Designing a minibinder for a Pseudomonas viridiflava PAS domain S-box protein

Target sequence: LQLSEEKFAKAFHASPDGLTISRVRDGVILEVNEGFSRITGYTEKQCLERSTLDLGIWADLSERQAVIEHIKRHGSVHEFRTRIRGSEGNIRLCELSAHPVLIDGEGCLLTISRDVT

Starting binder sequence: MTLKEAFELAWDVVEKLEEETGEKVYIYLLPFYFDENGNTVFTFIFKDKNGKELGELTATLPKQ

The predicted pose of the binder on its target:
């Protein structure tokens, strides 16, 4: 319903932590909040319809691979520390938690990124 | 309960807290966990701009 989506959007964007929703099958970002944009320096427009690999925000791709493997093996990941490269090349240390969710019947991943620098 | 419903409930809490305090309220999510029945448990923490915790909400999402 339109009201429920307005409340969801408001709550999603009320977090200072970086939040994303991505599609599991191809990793495409479906939603980002202001916290994610603040941490990474990428605008919502720059993120939507792209994956985090396309954006180049993984400072160490072996860490991305470790997160993917952990999610495949255990279904989720929590408080994984990783280095995120921002749009201006700045490196931030983040704690990453990701868990699966179904949205309109599609398998998605809610990812929570907390800047711990 | 669904992920969208959990966030909608969290927003209701934000509105109530903002009305009571007059301050902007922020939502933080704790790392989720699975309970003994396999459900996903989220905890929302509500804080003011100075990081003072104003409240919590725990939501349980059935495993799919």
């Amino acid at each position: 319903l339109q009201l429920s989506e307005e409340k969801f959007a408001k709550a999603f964007h009320a977090s200072p932590d970086g939040l994303t929703i991505s599609r599991v099958r191809d990793g495409v970002i479906l939603e980002v909040n202001e916290g994610f944009s603040r941490i990474t320096g990428y605008t919502e427009k720059q993120c939507l319809e792209r994956s985090t690999l396309d954006l180049g925000i993984w400072a160490d791709l072996s860490e991305r691979q470790a997160v993917i493997e952990h999610i495949k093996r255990h279904g989720s990941v929590h408080e994984f520390r990783t280095r995120i490269r921002g749009s201006e090349g700045n490196i931030r240390l983040c704690e990453l938690s990701a868990h699966p969710v179904l949205i309109d019947g599609e398998g998605c991943l809610l990812t929570i990124s907390r800047d711990v620098t | 309960m669904t992920l969208k419903e959990a966030f909608e409930l969290a927003w209701d809490v934000v509105e109530k807290l903002e009305e009571e305090t007059g301050e902007k309220v922020y939502i933080y999510l704790l790392p989720f966990y699975f309970d003994e029945n396999g459900n996903t448990v989220f905890t929302f923490i509500f804080k003011d701009k100075n990081g003072k915790e104003l409240g919590e909400l725990t939501a349980t999402l059935p495993k799919q």

All structures and binding outcomes here are predictions from modeled complexes, not measurements.

1. Q: What happens when the binder takes tyrosine in place of Trp11, in its helix, and leucine in place of Phe34, in its second strand? A: The mutant ranks far worse, and the starting design remains the incumbent. Trp11 lies against target Lys7, Lys10 and Ala11, while Phe34 only grazes target Ser76. The mutant cannot be placed reliably. Losing tryptophan's broad ring may matter, but either replacement could be responsible.

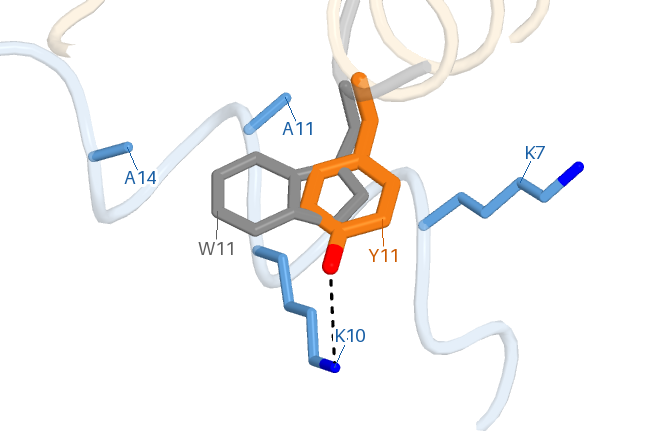
Tyrosine in place of Trp11 near target Lys7, Lys10 and Ala11, with the old side chain gray, the new one orange and target residues blue. In every panel, a dashed line is a polar contact in that particular model; only those that persist from model to model count as bonds in the text.

2. Q: What about valine in place of helix residue Leu3, with glutamine in place of Ile27 in the first strand? A: By the model, this mutant is far less likely to bind, and it is dropped. Leu3 meets target Val101 and Leu110. Ile27 covers target Ala11 and Ala14, and its backbone hydrogen-bonds to Ala14 and Ser15. No dependable complex emerges, perhaps because one nonpolar contact is shortened and the other made polar.

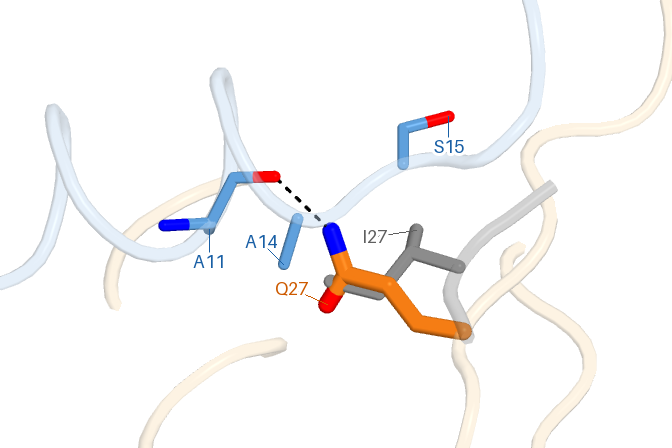
Glutamine in place of Ile27, near target Ala11, Ala14 and Ser15.

3. Q: How does valine in place of Tyr28, in the first strand, fare alone? A: Predicted affinity decreases sharply, so the incumbent stays. Tyr28 rests on target Pro16, and with valine the binder's position becomes uncertain. Aromatic rings stack well on proline, and valine is probably too small to supply that surface.

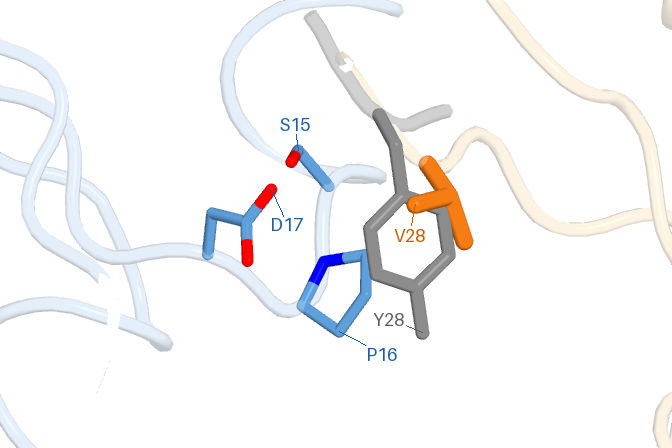
Valine in place of Tyr28, beside target Ser15, Pro16 and Asp17.

4. Q: Suppose the binder has glutamine in place of Leu3 and glutamate in place of the loop residue Phe32? A: The pair is predicted to destabilize the complex severely and is discarded. Leu3 touches target Val101 and Leu110, and Phe32 lies over target Ser76, Ala98 and His99. The model finds no convincing arrangement for the mutant. Burying polar groups at either site could be costly.

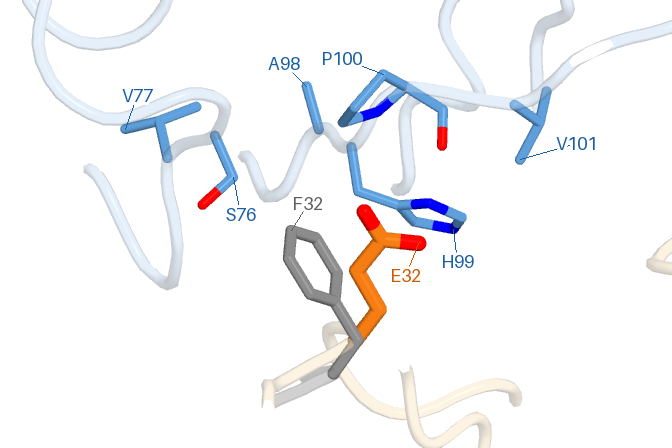
Glutamate in place of Phe32, overlaid on the earlier design's pose near target Ser76, Ala98 and His99.

5. Q: And proline in place of helix residue Glu8, with glutamine in place of Phe32? A: This ranks far worse and is not kept. Glu8 hydrogen-bonds to target Ser4 and leans on target Lys7 and Phe8, but the mutant has no trustworthy placement. Proline tends to disrupt a helix, though the polar residue at 32 may also contribute.

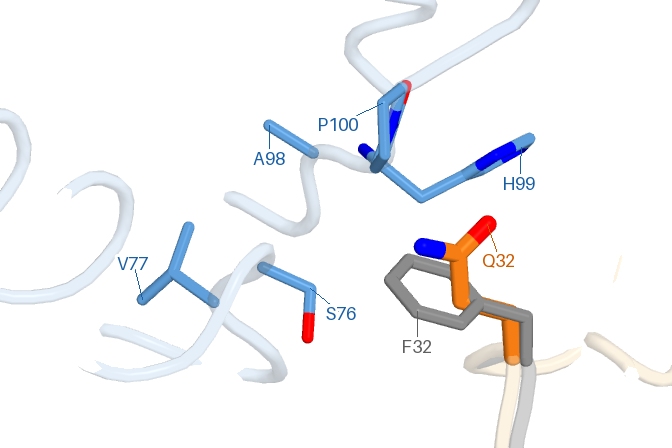
Glutamine in place of Phe32, overlaid on the earlier design's pose near target Ser76, Ala98 and His99.

6. Q: What comes of arginine in place of helix residue Lys4 and glutamate in place of loop residue Pro31? A: Predicted affinity is about the same, and the incumbent stands. Arg4 keeps lysine's contact with target Phe8 but moves the salt bridge from target Glu5 to Asp104. Pro31 rests against target Glu79, whereas Glu31 just brushes target His78. Trading one acidic partner for another plausibly changes little.

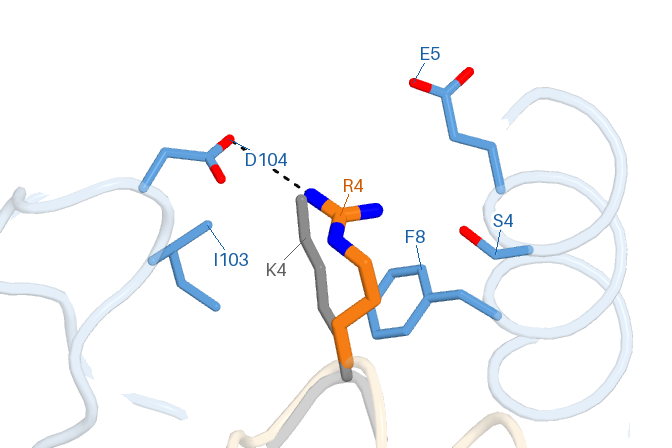
Arginine in place of Lys4, among target Glu5, Phe8 and Asp104.

7. Q: What does isoleucine in place of Leu29, in the first strand, do? A: The mutant is more likely to bind, by the model, and becomes the incumbent. Leu29 touches target Ile112. Ile29 instead meets target Leu19 and makes a backbone hydrogen bond to target Asp17, while the binder's Glu8 loses its bond to target Ser4. Isoleucine branches close to the backbone, which suits strands and may help seat this one.

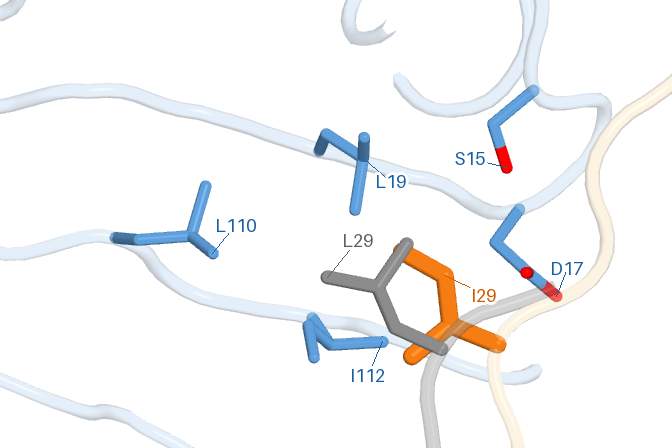
Isoleucine in place of Leu29, near target Asp17, Leu19 and Ile112.

8. Q: What is the effect of tyrosine in place of Phe7, in the helix? A: Predicted affinity decreases steeply, and the replacement is rejected. Phe7 sits among target Phe8, Ala11, Phe12, Leu19 and Leu110. Adding just a hydroxyl leaves the model unable to settle on a complex, suggesting that this greasy pocket lacks room or a hydrogen-bond partner for it.

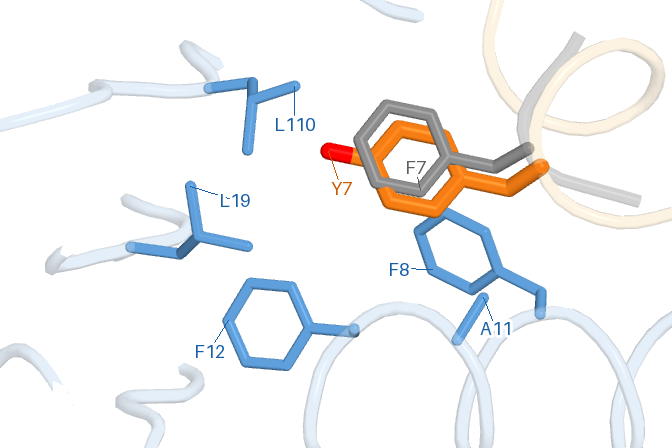
Tyrosine in place of Phe7, among target Phe8, Ala11, Phe12, Leu19 and Leu110.

9. Q: How about aspartate in place of Phe7, with valine in place of Phe42 in the third strand? A: The mutant ranks far worse, leaving the incumbent unchanged. It gives up both the ring in the nonpolar pocket and the ring against target His99, and no reliable structure results. A buried charge at 7 is a likely problem, although the effect of Val42 cannot be separated.

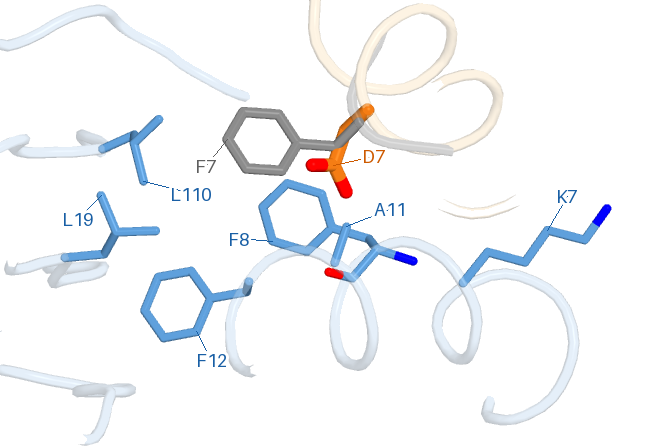
Aspartate in place of Phe7, overlaid on the earlier design's pose near target Phe8, Phe12, Leu19 and Leu110.

10. Q: What follows from glutamine in place of Glu8 and proline in place of Phe32? A: Together they are predicted to stabilize the complex, and both are carried forward. Gln8 keeps touching target Lys7 but leaves target Phe8. Phe32 spans target Ser76, His78, Ser97, Ala98 and His99, whereas Pro32 nestles against target His99 and Ile112, with a backbone hydrogen bond to His78. Elsewhere, the binder's Lys4 gains a salt bridge to target Asp104, its Leu3 and Phe7 leave target Leu110, and its Ile29 loses the bond to target Asp17. Proline may stiffen the loop in a useful shape, but neither replacement is tested alone.

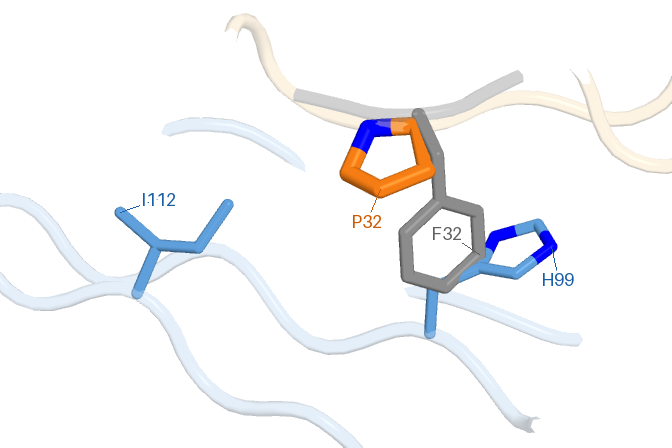
Proline in place of Phe32 near target His99 and Ile112, with the old binder overlaid on the new pose.

11. Q: How does the binder respond to phenylalanine in place of Trp11 and methionine in place of Phe34? A: It is far less likely to bind, by the model, so both are dropped. Phe11 retains tryptophan's contacts with target Lys7, Lys10 and Ala11. Phe34 by now lies on target Gly75, His99 and Pro100, while Met34 only skims His99. That loss offers one explanation, though the smaller ring at 11 may count too.

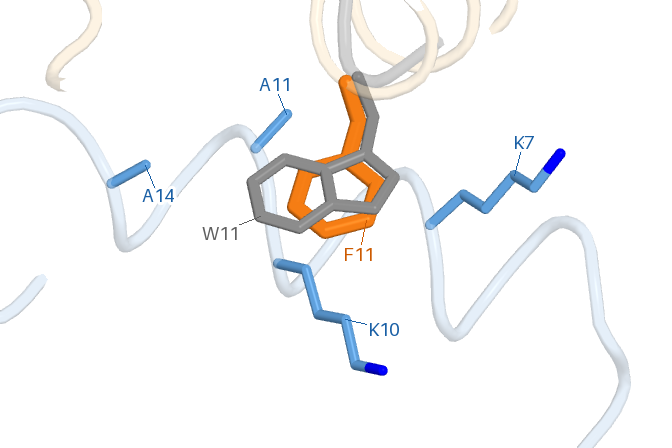
Phenylalanine in place of Trp11, near target Lys7, Lys10 and Ala11.

12. Q: What about arginine in place of Tyr26, in the first strand, and tyrosine in place of Pro31? A: The mutant ranks worse and is set aside. Arg26 touches target Pro16, as tyrosine does. Tyr31 keeps proline's contacts with target His78, Glu79 and Ser97, reaches target Ile112, and hydrogen-bonds to target Glu95 and Arg114. These added contacts do not explain the decline, which might reflect a looser loop or the loss of ring stacking on Pro16.

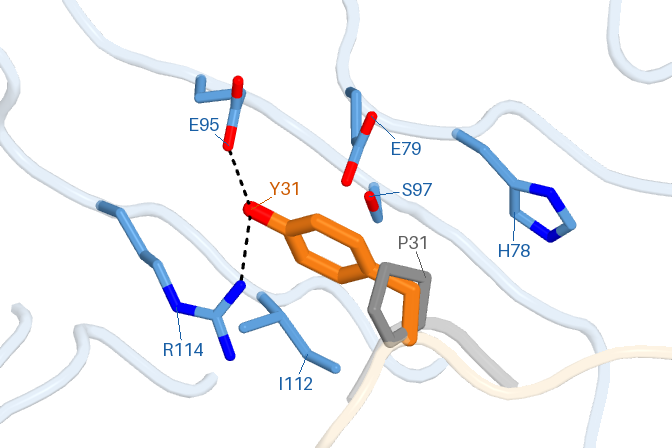
Tyrosine in place of Pro31, near target His78, Glu79, Glu95, Ser97 and Arg114.

13. Q: What does isoleucine in place of Phe34 do by itself? A: Predicted affinity decreases, and Phe34 stays. Ile34 loses target Gly75 and Pro100 and hardly reaches target His99, while the binder's Thr40 loses its hydrogen bond to that histidine. A flat ring seems to cover this patch better than an aliphatic side chain.

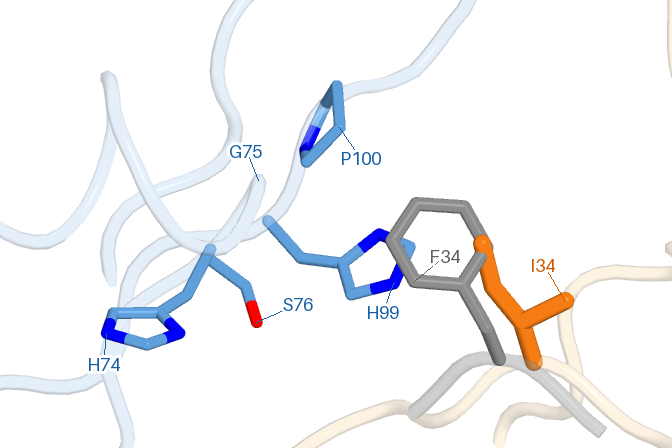
Isoleucine in place of Phe34, near target Gly75, His99 and Pro100.

14. Q: Suppose tyrosine stands in place of Leu3 and valine in place of Ile29? A: The ranking is essentially unchanged, and the incumbent remains. Tyr3 adds target Phe8 and Ile21 to leucine's contacts with Val101 and Ile103. Val29 keeps target Ile112 but loses Leu19, and the binder's Lys4 loses its bridge to target Asp104. Position 3 evidently has room for a ring, with no net gain in this pairing.

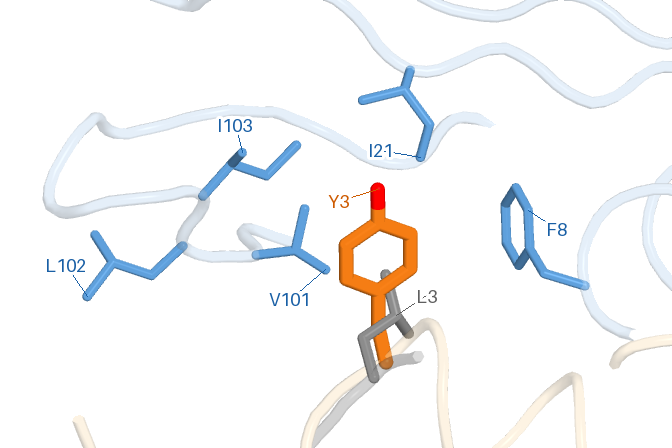
Tyrosine in place of Leu3, near target Phe8, Ile21, Val101 and Ile103.

15. Q: What happens with tyrosine in place of Phe34? A: The mutant is about as likely to bind, by the model, and is not adopted. Tyr34 still lies on target Gly75 and His99, though no longer on Pro100. This fits the idea that an aromatic ring is what matters here, with an added hydroxyl tolerated.

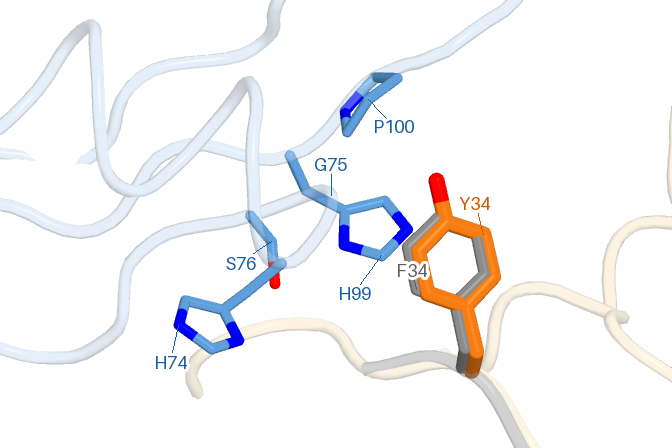
Tyrosine in place of Phe34, near target Gly75, His99 and Pro100.

16. Q: How does valine in place of Ile29 fare alone? A: Predicted affinity holds steady, so Ile29 is retained. Val29 touches target Ile112 but not Leu19, which the binder's Phe7 now contacts. Valine shares isoleucine's branching, so that shape may matter more than reaching Leu19.

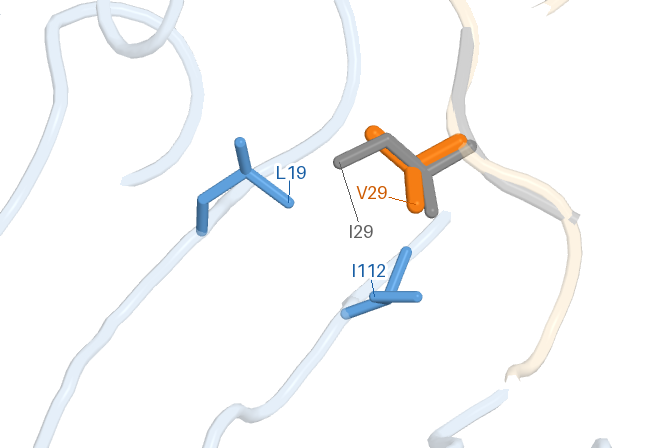
Valine in place of Ile29, near target Leu19 and Ile112.

17. Q: What comes of methionine in place of Gln8, with serine in place of Thr40 in the third strand? A: The mutant ranks better and becomes the incumbent. Met8 keeps glutamine's contact with target Lys7 and adds target Ser4. Ser40, like threonine, touches and hydrogen-bonds to target His99, which the binder's Phe42 now also meets. Methionine may fit the target helix more snugly, or serine may make room near His99, but their effects are not separated.

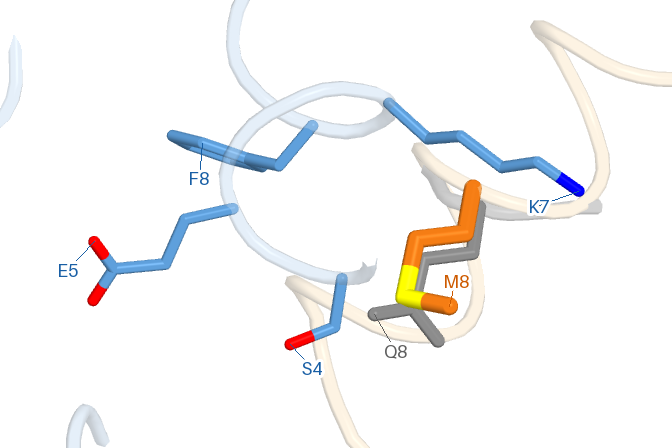
Methionine in place of Gln8, near target Ser4 and Lys7.

18. Q: What about arginine in place of Lys4 and tryptophan in place of Gln64, at the binder's C-terminus? A: The complex is predicted to be about equally stable, and neither is kept. Arg4 stays against target Phe8 and again exchanges target Glu5 for Asp104. Gln64 scarcely meets target Leu102, whereas Trp64 spreads over target Pro100, Val101, Leu102 and Gly107. The extra contact brings no evident benefit, possibly because pinning down a chain end has its own cost.

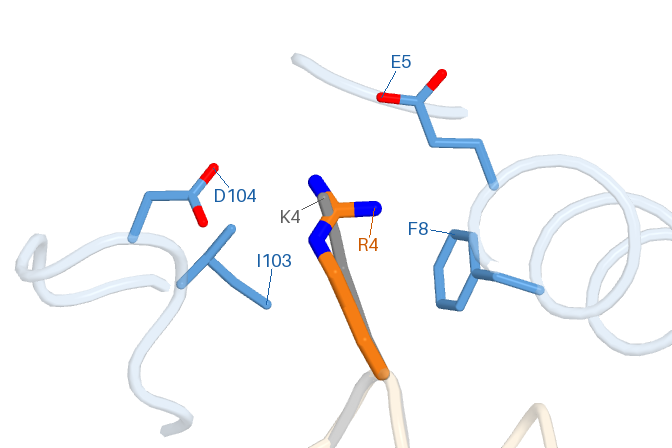
Arginine in place of Lys4, near target Glu5, Phe8 and Asp104.

The best design overall is mutant 17, which has methionine in place of Glu8, isoleucine in place of Leu29, proline in place of Phe32 and serine in place of Thr40. It ranks far better than the start, and its interface is predicted with confidence.

Final binder sequence: MTLKEAFMLAWDVVEKLEEETGEKVYIYILPPYFDENGNSVFTFIFKDKNGKELGELTATLPKQ

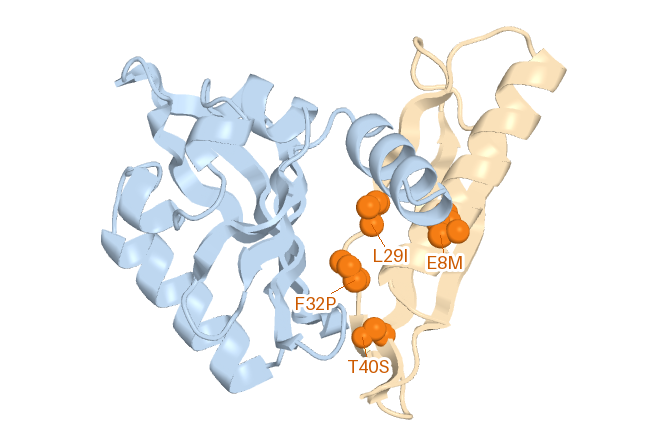
The whole final complex, with the target pale blue, the binder pale orange and side chains that differ from the start as orange spheres.

What does this target want from a binder? Against the target's helix, the predictions favor phenylalanine at binder position 7, beside target Phe8, Ala11 and Phe12, where even a hydroxyl is best avoided. The best design surrounds it with a nonpolar residue at 3, a positive charge at 4, methionine at 8 and tryptophan at 11, although none of these is tested in isolation.

Along the binder's first strand, the predictions favor keeping Tyr28 on target Pro16 and using isoleucine or valine at 29, near target Ile112. Tyr26 and Ile27 also belong to this contact surface. Around target His99, they favor an aromatic ring at 34, in a design with prolines at 31 and 32, a small hydroxyl side chain at 40 and phenylalanine at 42.

The models argue against shrinking the ring at 28 or making 34 aliphatic. With less certainty, since the replacements come in pairs, they also disfavor proline within the helix, smaller rings at 11 and polar residues at 3, 27 or 32. Extra contacts from bulky side chains do not by themselves ensure higher predicted affinity.